# Editing a nanobody against an Erythrobacter protein

The binder covers the N-terminal loop, the strand that follows it and one face of a nearby helix on a short chain dehydrogenase-like proteobacteria domain-containing protein from Erythrobacter. Every structure and outcome here is computed, and none is measured.

Target sequence: MTLAQYHVSDLPEGPLQASAVFFAGHLDAVREAMGKGDLVIVLPPAGPDHTDWRQSLARDLARDAAPTRVNVIGAGDETQCRALIGYLAGAKGVTGHYAQTHD

Starting nanobody: QVQLQESGGGLVQAGGSLRLSCAASGRTLSIYTVGWFRQAPGKEREFVATISNGRGDTYYTDSVKGRFTISRDNAKNTVYLQMNSLKPDDTAVYYCAASYAFYDDPDDEERYSYWGQGTQVTVSS

Modelled complex:
């Protein structure tokens, strides 16, 4: 079982700047990917000051995509990130969540 | 809509090297997962290599590991396949392909929505 992953490699350190860059540069591609099925968005690791915009992103995308599932991960540790993606691939009904893995 | 054009194919002796290019127009390639596939005469198209969107993680079919390297140059909006130590079995038409998403089975050609027209690579013995 595989889940579509949309990876983002670089975002600014500040949460306002990071959200602005995400919406300007990635939103259209994410929406196209959501049209093809369930999606996990994989963002760089970030501190707690990014949680609000990342949680809102996950909720808003999932609402827009329903019944397609959309979740967001802050990718700290690669092994934990792969495990969480594997979990999400089989977790029917899990949508609109943001989780950060450890570094 | 991204448009892909392969180049760099040709005739080369066994043991030689070629670098294939996949140039994109319409959109920036860095937001796409980009793969190379190849089709030898009389055979089904097979996966060669892929580079993920974002981080640029790379994946290769076993027969090319250690010999081929996939890379991306964002400034030139181009993905490359460096092919070293070429063998006659590498003779094929090489196709560049792109998808908005990465999957853990990147060897599945159905994951890719956009395709180039192909470039011929011929490796003589």

Numbering is sequential along each chain, rather than by an antibody scheme. Edits are always in the binder, and each mutant is built on and compared with the best design so far.

## 1. A101H

Is predicted binding increased, decreased or unchanged by A101H? Greatly decreased. In CDR3, A101 rests against the target's A4, whereas the histidine mutant has no reliable pose. The ring may be too bulky or polar for this spot.

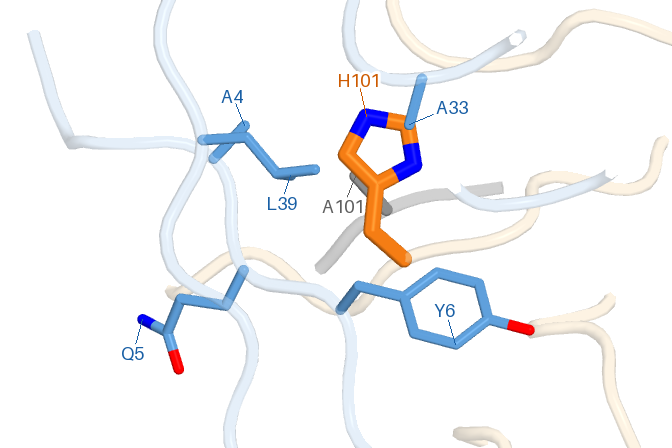
A101H near target A4, Q5 and Y6, with the old side chain gray, the new one orange and target residues blue. Only one of the repeated predictions is pictured each time, with dashes for its possible hydrogen bonds; the text goes by what most predictions agree on, which may be fewer bonds.

## 2. N53A/S113W

Is N53A/S113W a predicted gain in affinity? No, predicted affinity falls. N53 in CDR2 lies against the target's H7, and S113 in CDR3 hydrogen-bonds to the target's K36. Both polar side chains are replaced and the pose becomes uncertain, so either edit could be responsible.

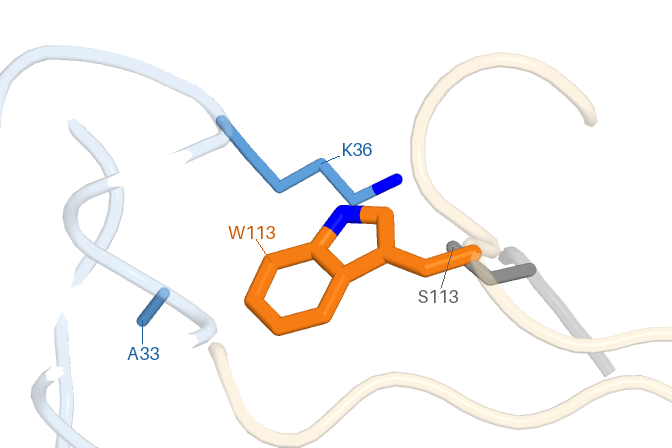
S113W beside target A33 and K36.

## 3. Y100D/D105R

Should I prioritize Y100D/D105R? No, predicted binding falls sharply, with no dependable pose. In CDR3, Y100 contacts the target's A29 and hydrogen-bonds to its E32, while D105 hydrogen-bonds to its T2. Aspartate could repel E32, and arginine cannot accept a hydrogen bond as D105 can.

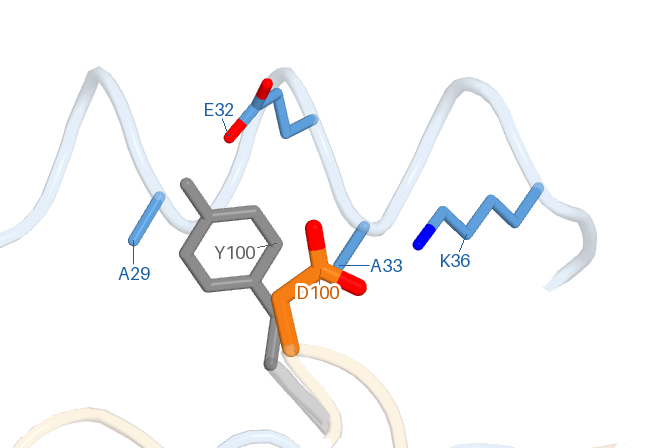
Y100D, laid onto the earlier design's pose, near target A29, E32, A33 and K36.

## 4. N53T/Y103R

Can I order N53T/Y103R without worrying about losing binding? No, a large drop is predicted. N53 meets the target's H7, and Y103 in CDR3 covers the target's A4. The mutant cannot be placed reliably. Arginine may suit that nonpolar contact poorly, but its effect is not isolated.

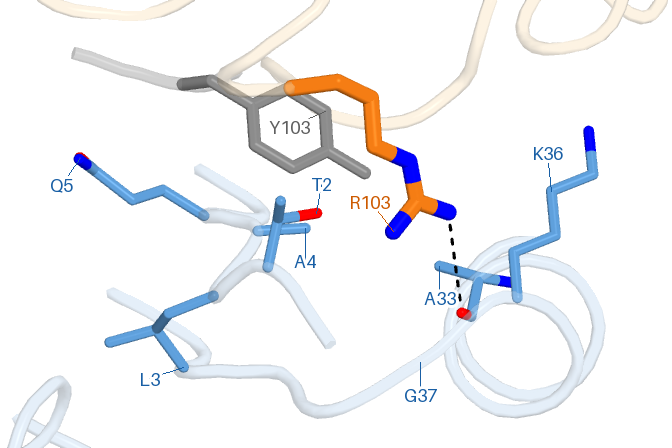
Y103R near target T2, L3, A4 and Q5.

## 5. G54S/F102N

True or false: G54S/F102N would outperform the best design so far. False, it is predicted to bind far less well and has no trustworthy pose. G54 in CDR2 grazes the target's H7 and S9. F102 in CDR3 lies on the target's Q5, with a hydrogen bond between their backbones. Losing either glycine's flexibility or the aromatic ring might unsettle the fit.

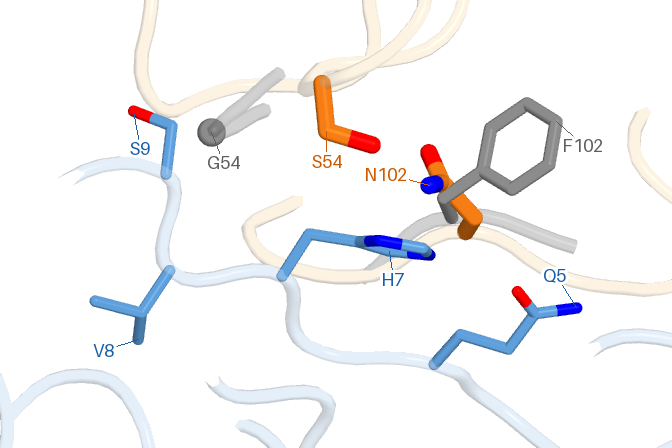
F102N and G54S along target Q5, H7, V8 and S9.

## 6. S52R

Is predicted binding increased, decreased or unchanged by S52R? Increased. S52 in CDR2 makes no lasting contact, but arginine reaches the target's H7. Its flat guanidinium group can lie against a ring, which may explain the gain. R52 is carried forward.

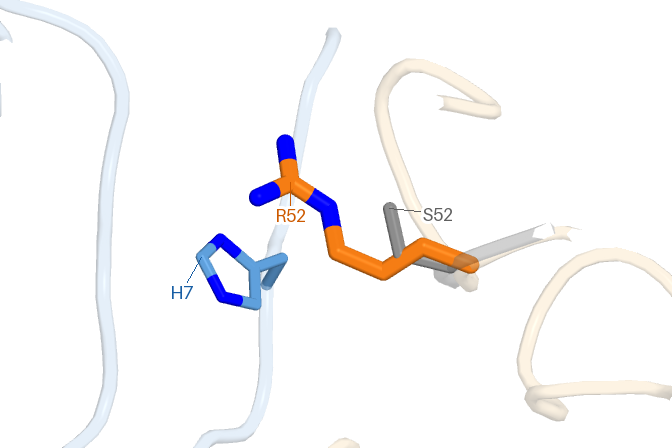
S52R beside target H7.

## 7. N53L

Is N53L a predicted gain in affinity? No, predicted affinity drops steeply. N53 now only brushes the target's Y6 and H7, yet leucine leaves the pose unresolved. Such light contact does not explain the loss, though asparagine may help shape CDR2.

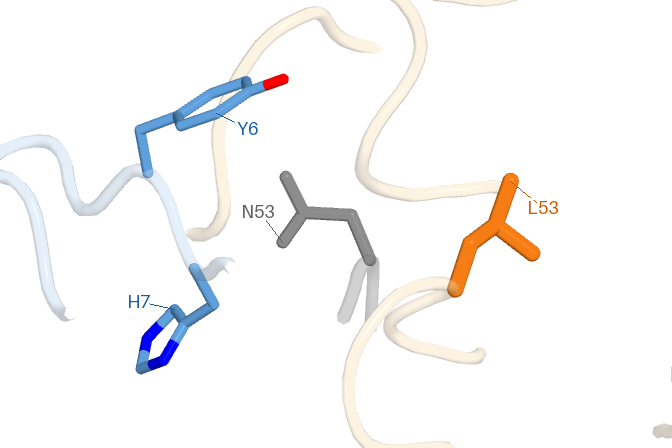
N53L, laid onto the earlier design's pose, near target Y6 and H7.

## 8. Y100D/F102L

Should I prioritize Y100D/F102L? No, binding is expected to be much weaker. Y100 currently lies against the target's E32, A33 and K36, and F102 against its Q5. Without these two rings, no convincing pose emerges. Both mutants containing D100 fare badly, but each carries a second edit.

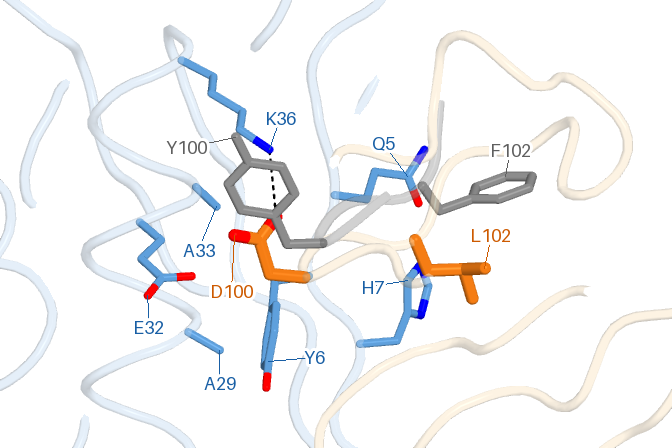
Y100D and F102L near target Q5, E32, A33 and K36.

## 9. A101V

Can I order A101V without worrying about losing binding? Yes, predicted binding improves. Alanine touches only the target's A4, while valine also reaches Q5 and Y6 on the strand. Taken with A101H, this suggests room for a compact hydrophobic group but not a polar ring. V101 is kept.

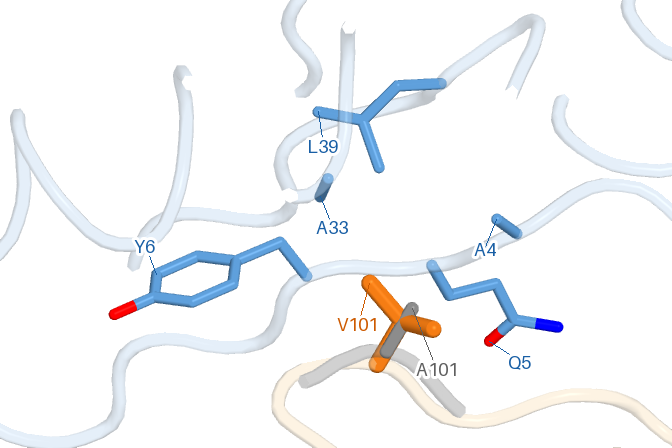
A101V near target A4, Q5, Y6, A33 and L39.

## 10. D108N/S113D

True or false: D108N/S113D would outperform the best design so far. True, it is predicted to bind better. At binder position 113, a hydrogen bond to the target's K36 becomes a salt bridge with added packing. Position 108 in CDR3 has no steady contact before or after. The charge pair is the likelier cause, though it is not tested alone. Both edits stay.

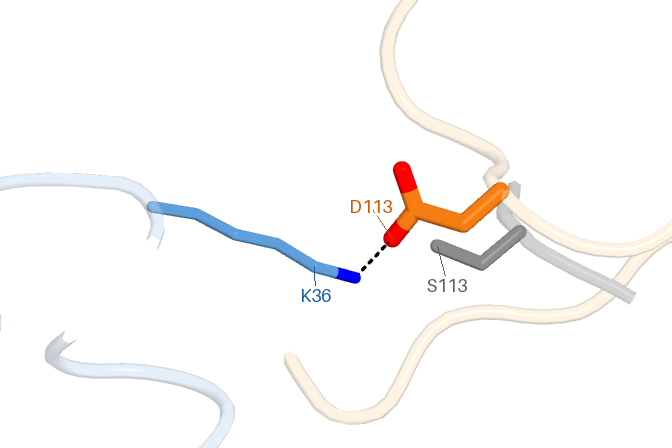
S113D beside target K36.

## 11. I31K/Y32F

Is predicted binding increased, decreased or unchanged by I31K/Y32F? Increased. In CDR1, I31 only skims the target's Y6, H26 and A29. Lysine lies along the target's G25 and H26 and hydrogen-bonds to the G25 backbone, while binder position 32 stays out of contact. The new contacts may outweigh the loss of the hydrogen bond from Y100 to the target's E32. Both edits are retained.

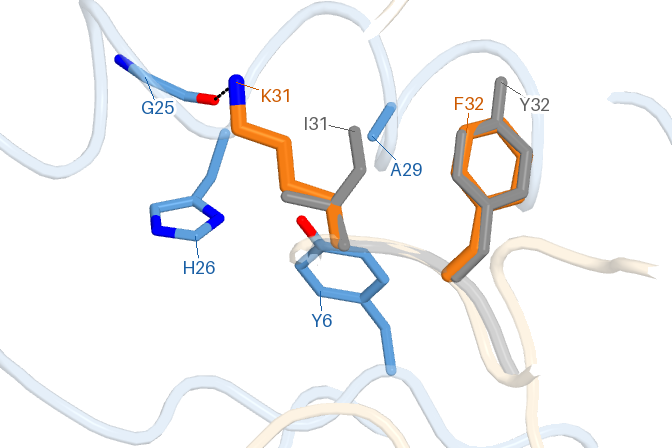
I31K and Y32F near target Y6, G25, H26 and A29.

## 12. F102S/D113Y

Is F102S/D113Y a predicted gain in affinity? No, a large loss is predicted. S102 keeps the backbone bond to the target's Q5, and Y113 still touches the target's K36, but the salt bridge is gone. Elsewhere, K31 loses packing on the target's G25 and V101 gains some on its Y6. The missing charge and the missing phenyl ring could both matter.

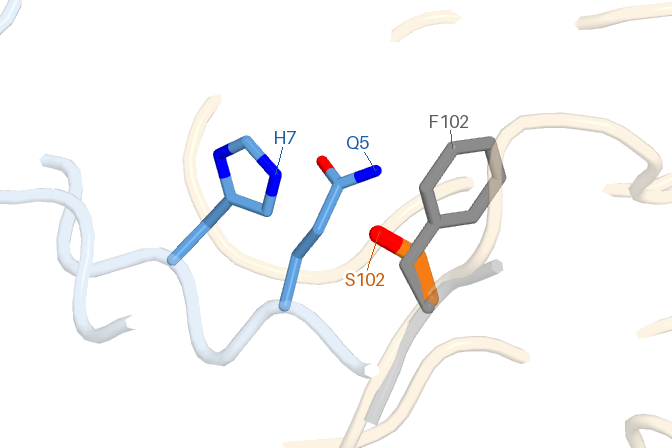
F102S near target Q5 and H7.

## 13. N53G/D113N

Should I prioritize N53G/D113N? No, predicted binding falls a long way and the pose is unreliable. Glycine removes the side chain that meets the target's H7, while asparagine removes the charge that pairs with the target's K36. Their effects cannot be separated.

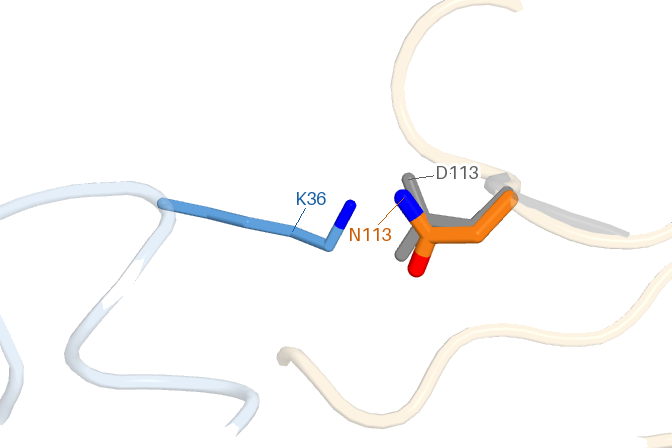
D113N, laid onto the earlier design's pose, beside target K36.

## 14. R52K/E110D

Can I order R52K/E110D without worrying about losing binding? No, binding is expected to drop. K52 still meets the target's H7, and position 110 in CDR3 has no stable contact either way. K31 loses its packing on the target's G25. Arginine may cover the histidine better than lysine does, but the contacts leave the cause open.

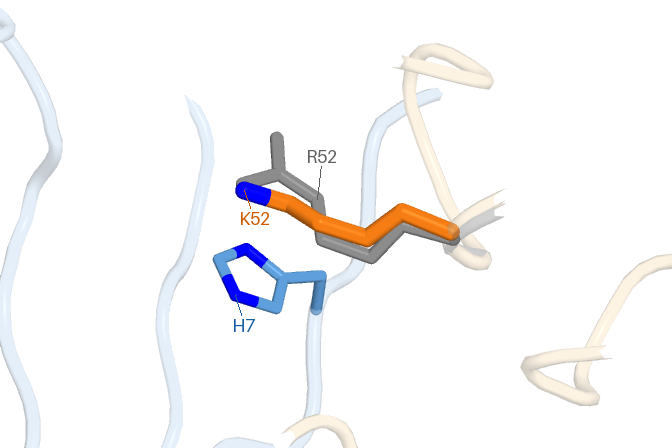
R52K beside target H7.

## 15. K31G/N53Q

True or false: K31G/N53Q would outperform the best design so far. False, it is predicted to underperform. Glycine gives up the contacts with the target's G25 and H26, whereas Q53 keeps the one with H7. Y100 regains its hydrogen bond to the target's E32 but leaves the target's Y6. Losing the lysine is a plausible cause, although glutamine may contribute.

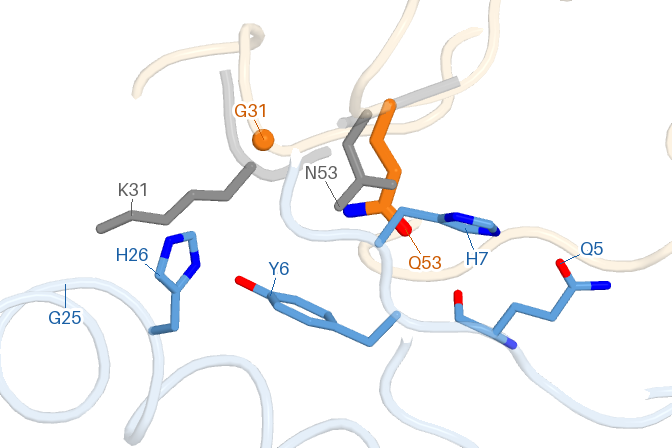
N53Q and K31G near target Y6, H7, G25 and H26.

## 16. Y100F

Is predicted binding increased, decreased or unchanged by Y100F? Decreased. Tyrosine touches the target's Y6, A29 and E32, and phenylalanine keeps only the last two. The hydrogen bond to E32 is already absent, so the hydroxyl may matter for reaching Y6 or positioning the ring.

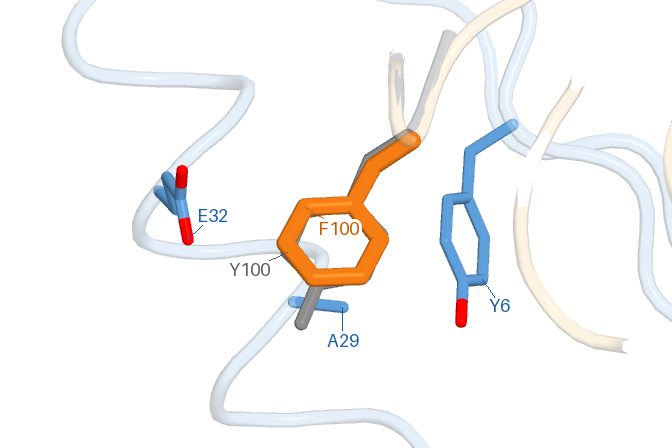
Y100F among target Y6, A29 and E32.

## 17. P106F/R111G

Is P106F/R111G a predicted gain in affinity? Yes, predicted affinity improves. In CDR3, R111 hydrogen-bonds to the target's T2, whereas glycine only grazes the target's M1. Position 106 has no steady contact in either form. However, Y103 now lies against M1, and D104 gains packing and a backbone hydrogen bond with T2. The edits may let CDR3 settle closer to the target's N-terminus, and both are adopted.

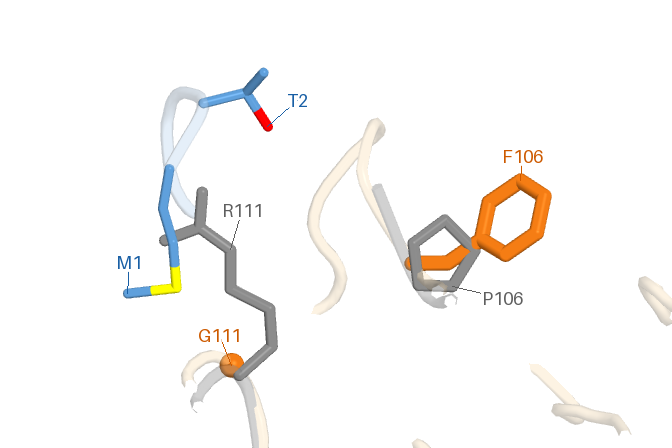
R111G and P106F near target M1 and T2.

## 18. N53Y

Should I prioritize N53Y? No, predicted binding is far weaker. Tyrosine keeps the contact with the target's H7. R55 gains a salt bridge to the target's E78 and V101 gains contact with its Y6, while Y103 loses contact with its T2. These shifts do not readily explain so large a loss.

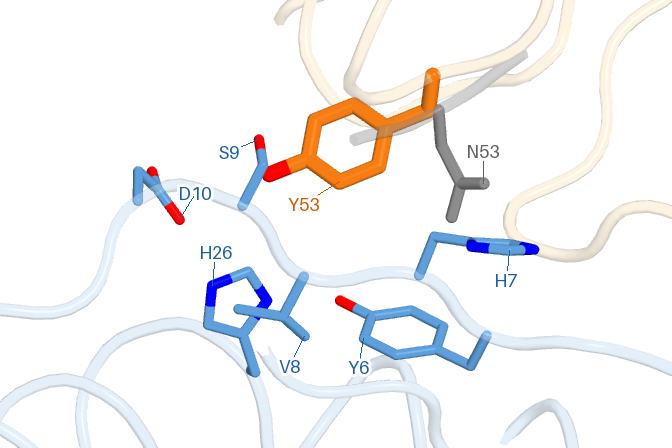
N53Y near target Y6, H7, V8 and S9.

## The resulting design

The best design overall is mutant 17, which carries I31K/Y32F/S52R/A101V/P106F/D108N/R111G/S113D. It is predicted to bind far better than the starting nanobody, with a confidently modelled interface.

Final sequence: QVQLQESGGGLVQAGGSLRLSCAASGRTLSKFTVGWFRQAPGKEREFVATIRNGRGDTYYTDSVKGRFTISRDNAKNTVYLQMNSLKPDDTAVYYCAASYVFYDDFDNEEGYDYWGQGTQVTVSS

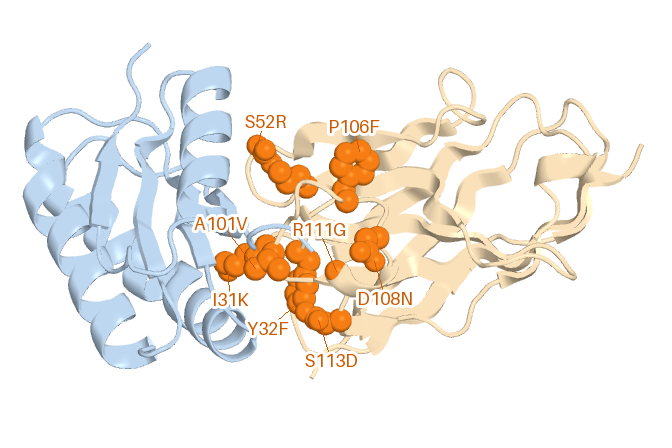
The whole final complex, with the target pale blue, the binder pale orange and side chains that differ from the start as orange spheres.

## What this target wants

The predictions favor a CDR3 that follows the target's first five residues. Valine suits binder position 101, against A4 and Q5. The binder's F102 pairs with the Q5 backbone, its Y103 covers M1 through A4, and its D104 and D105 hydrogen-bond to T2. Beside the target's H7, the predictions favor arginine at binder position 52 and asparagine at 53.

On the helix, they favor tyrosine at binder position 100, against the target's A29 and E32. Lysine at 31 reaches the target's G25 backbone, and aspartate at 113 pairs with its K36, although those two gains each come with a partner edit. The binder's R27 and Y114 add polar contacts to the target's E32.

The predictions argue against histidine at binder position 101, phenylalanine at 100, and leucine or tyrosine at 53. Every mutant that replaces N53, Y100 or F102, or removes the charge of D113, is predicted to bind less well, though most of these carry a second edit.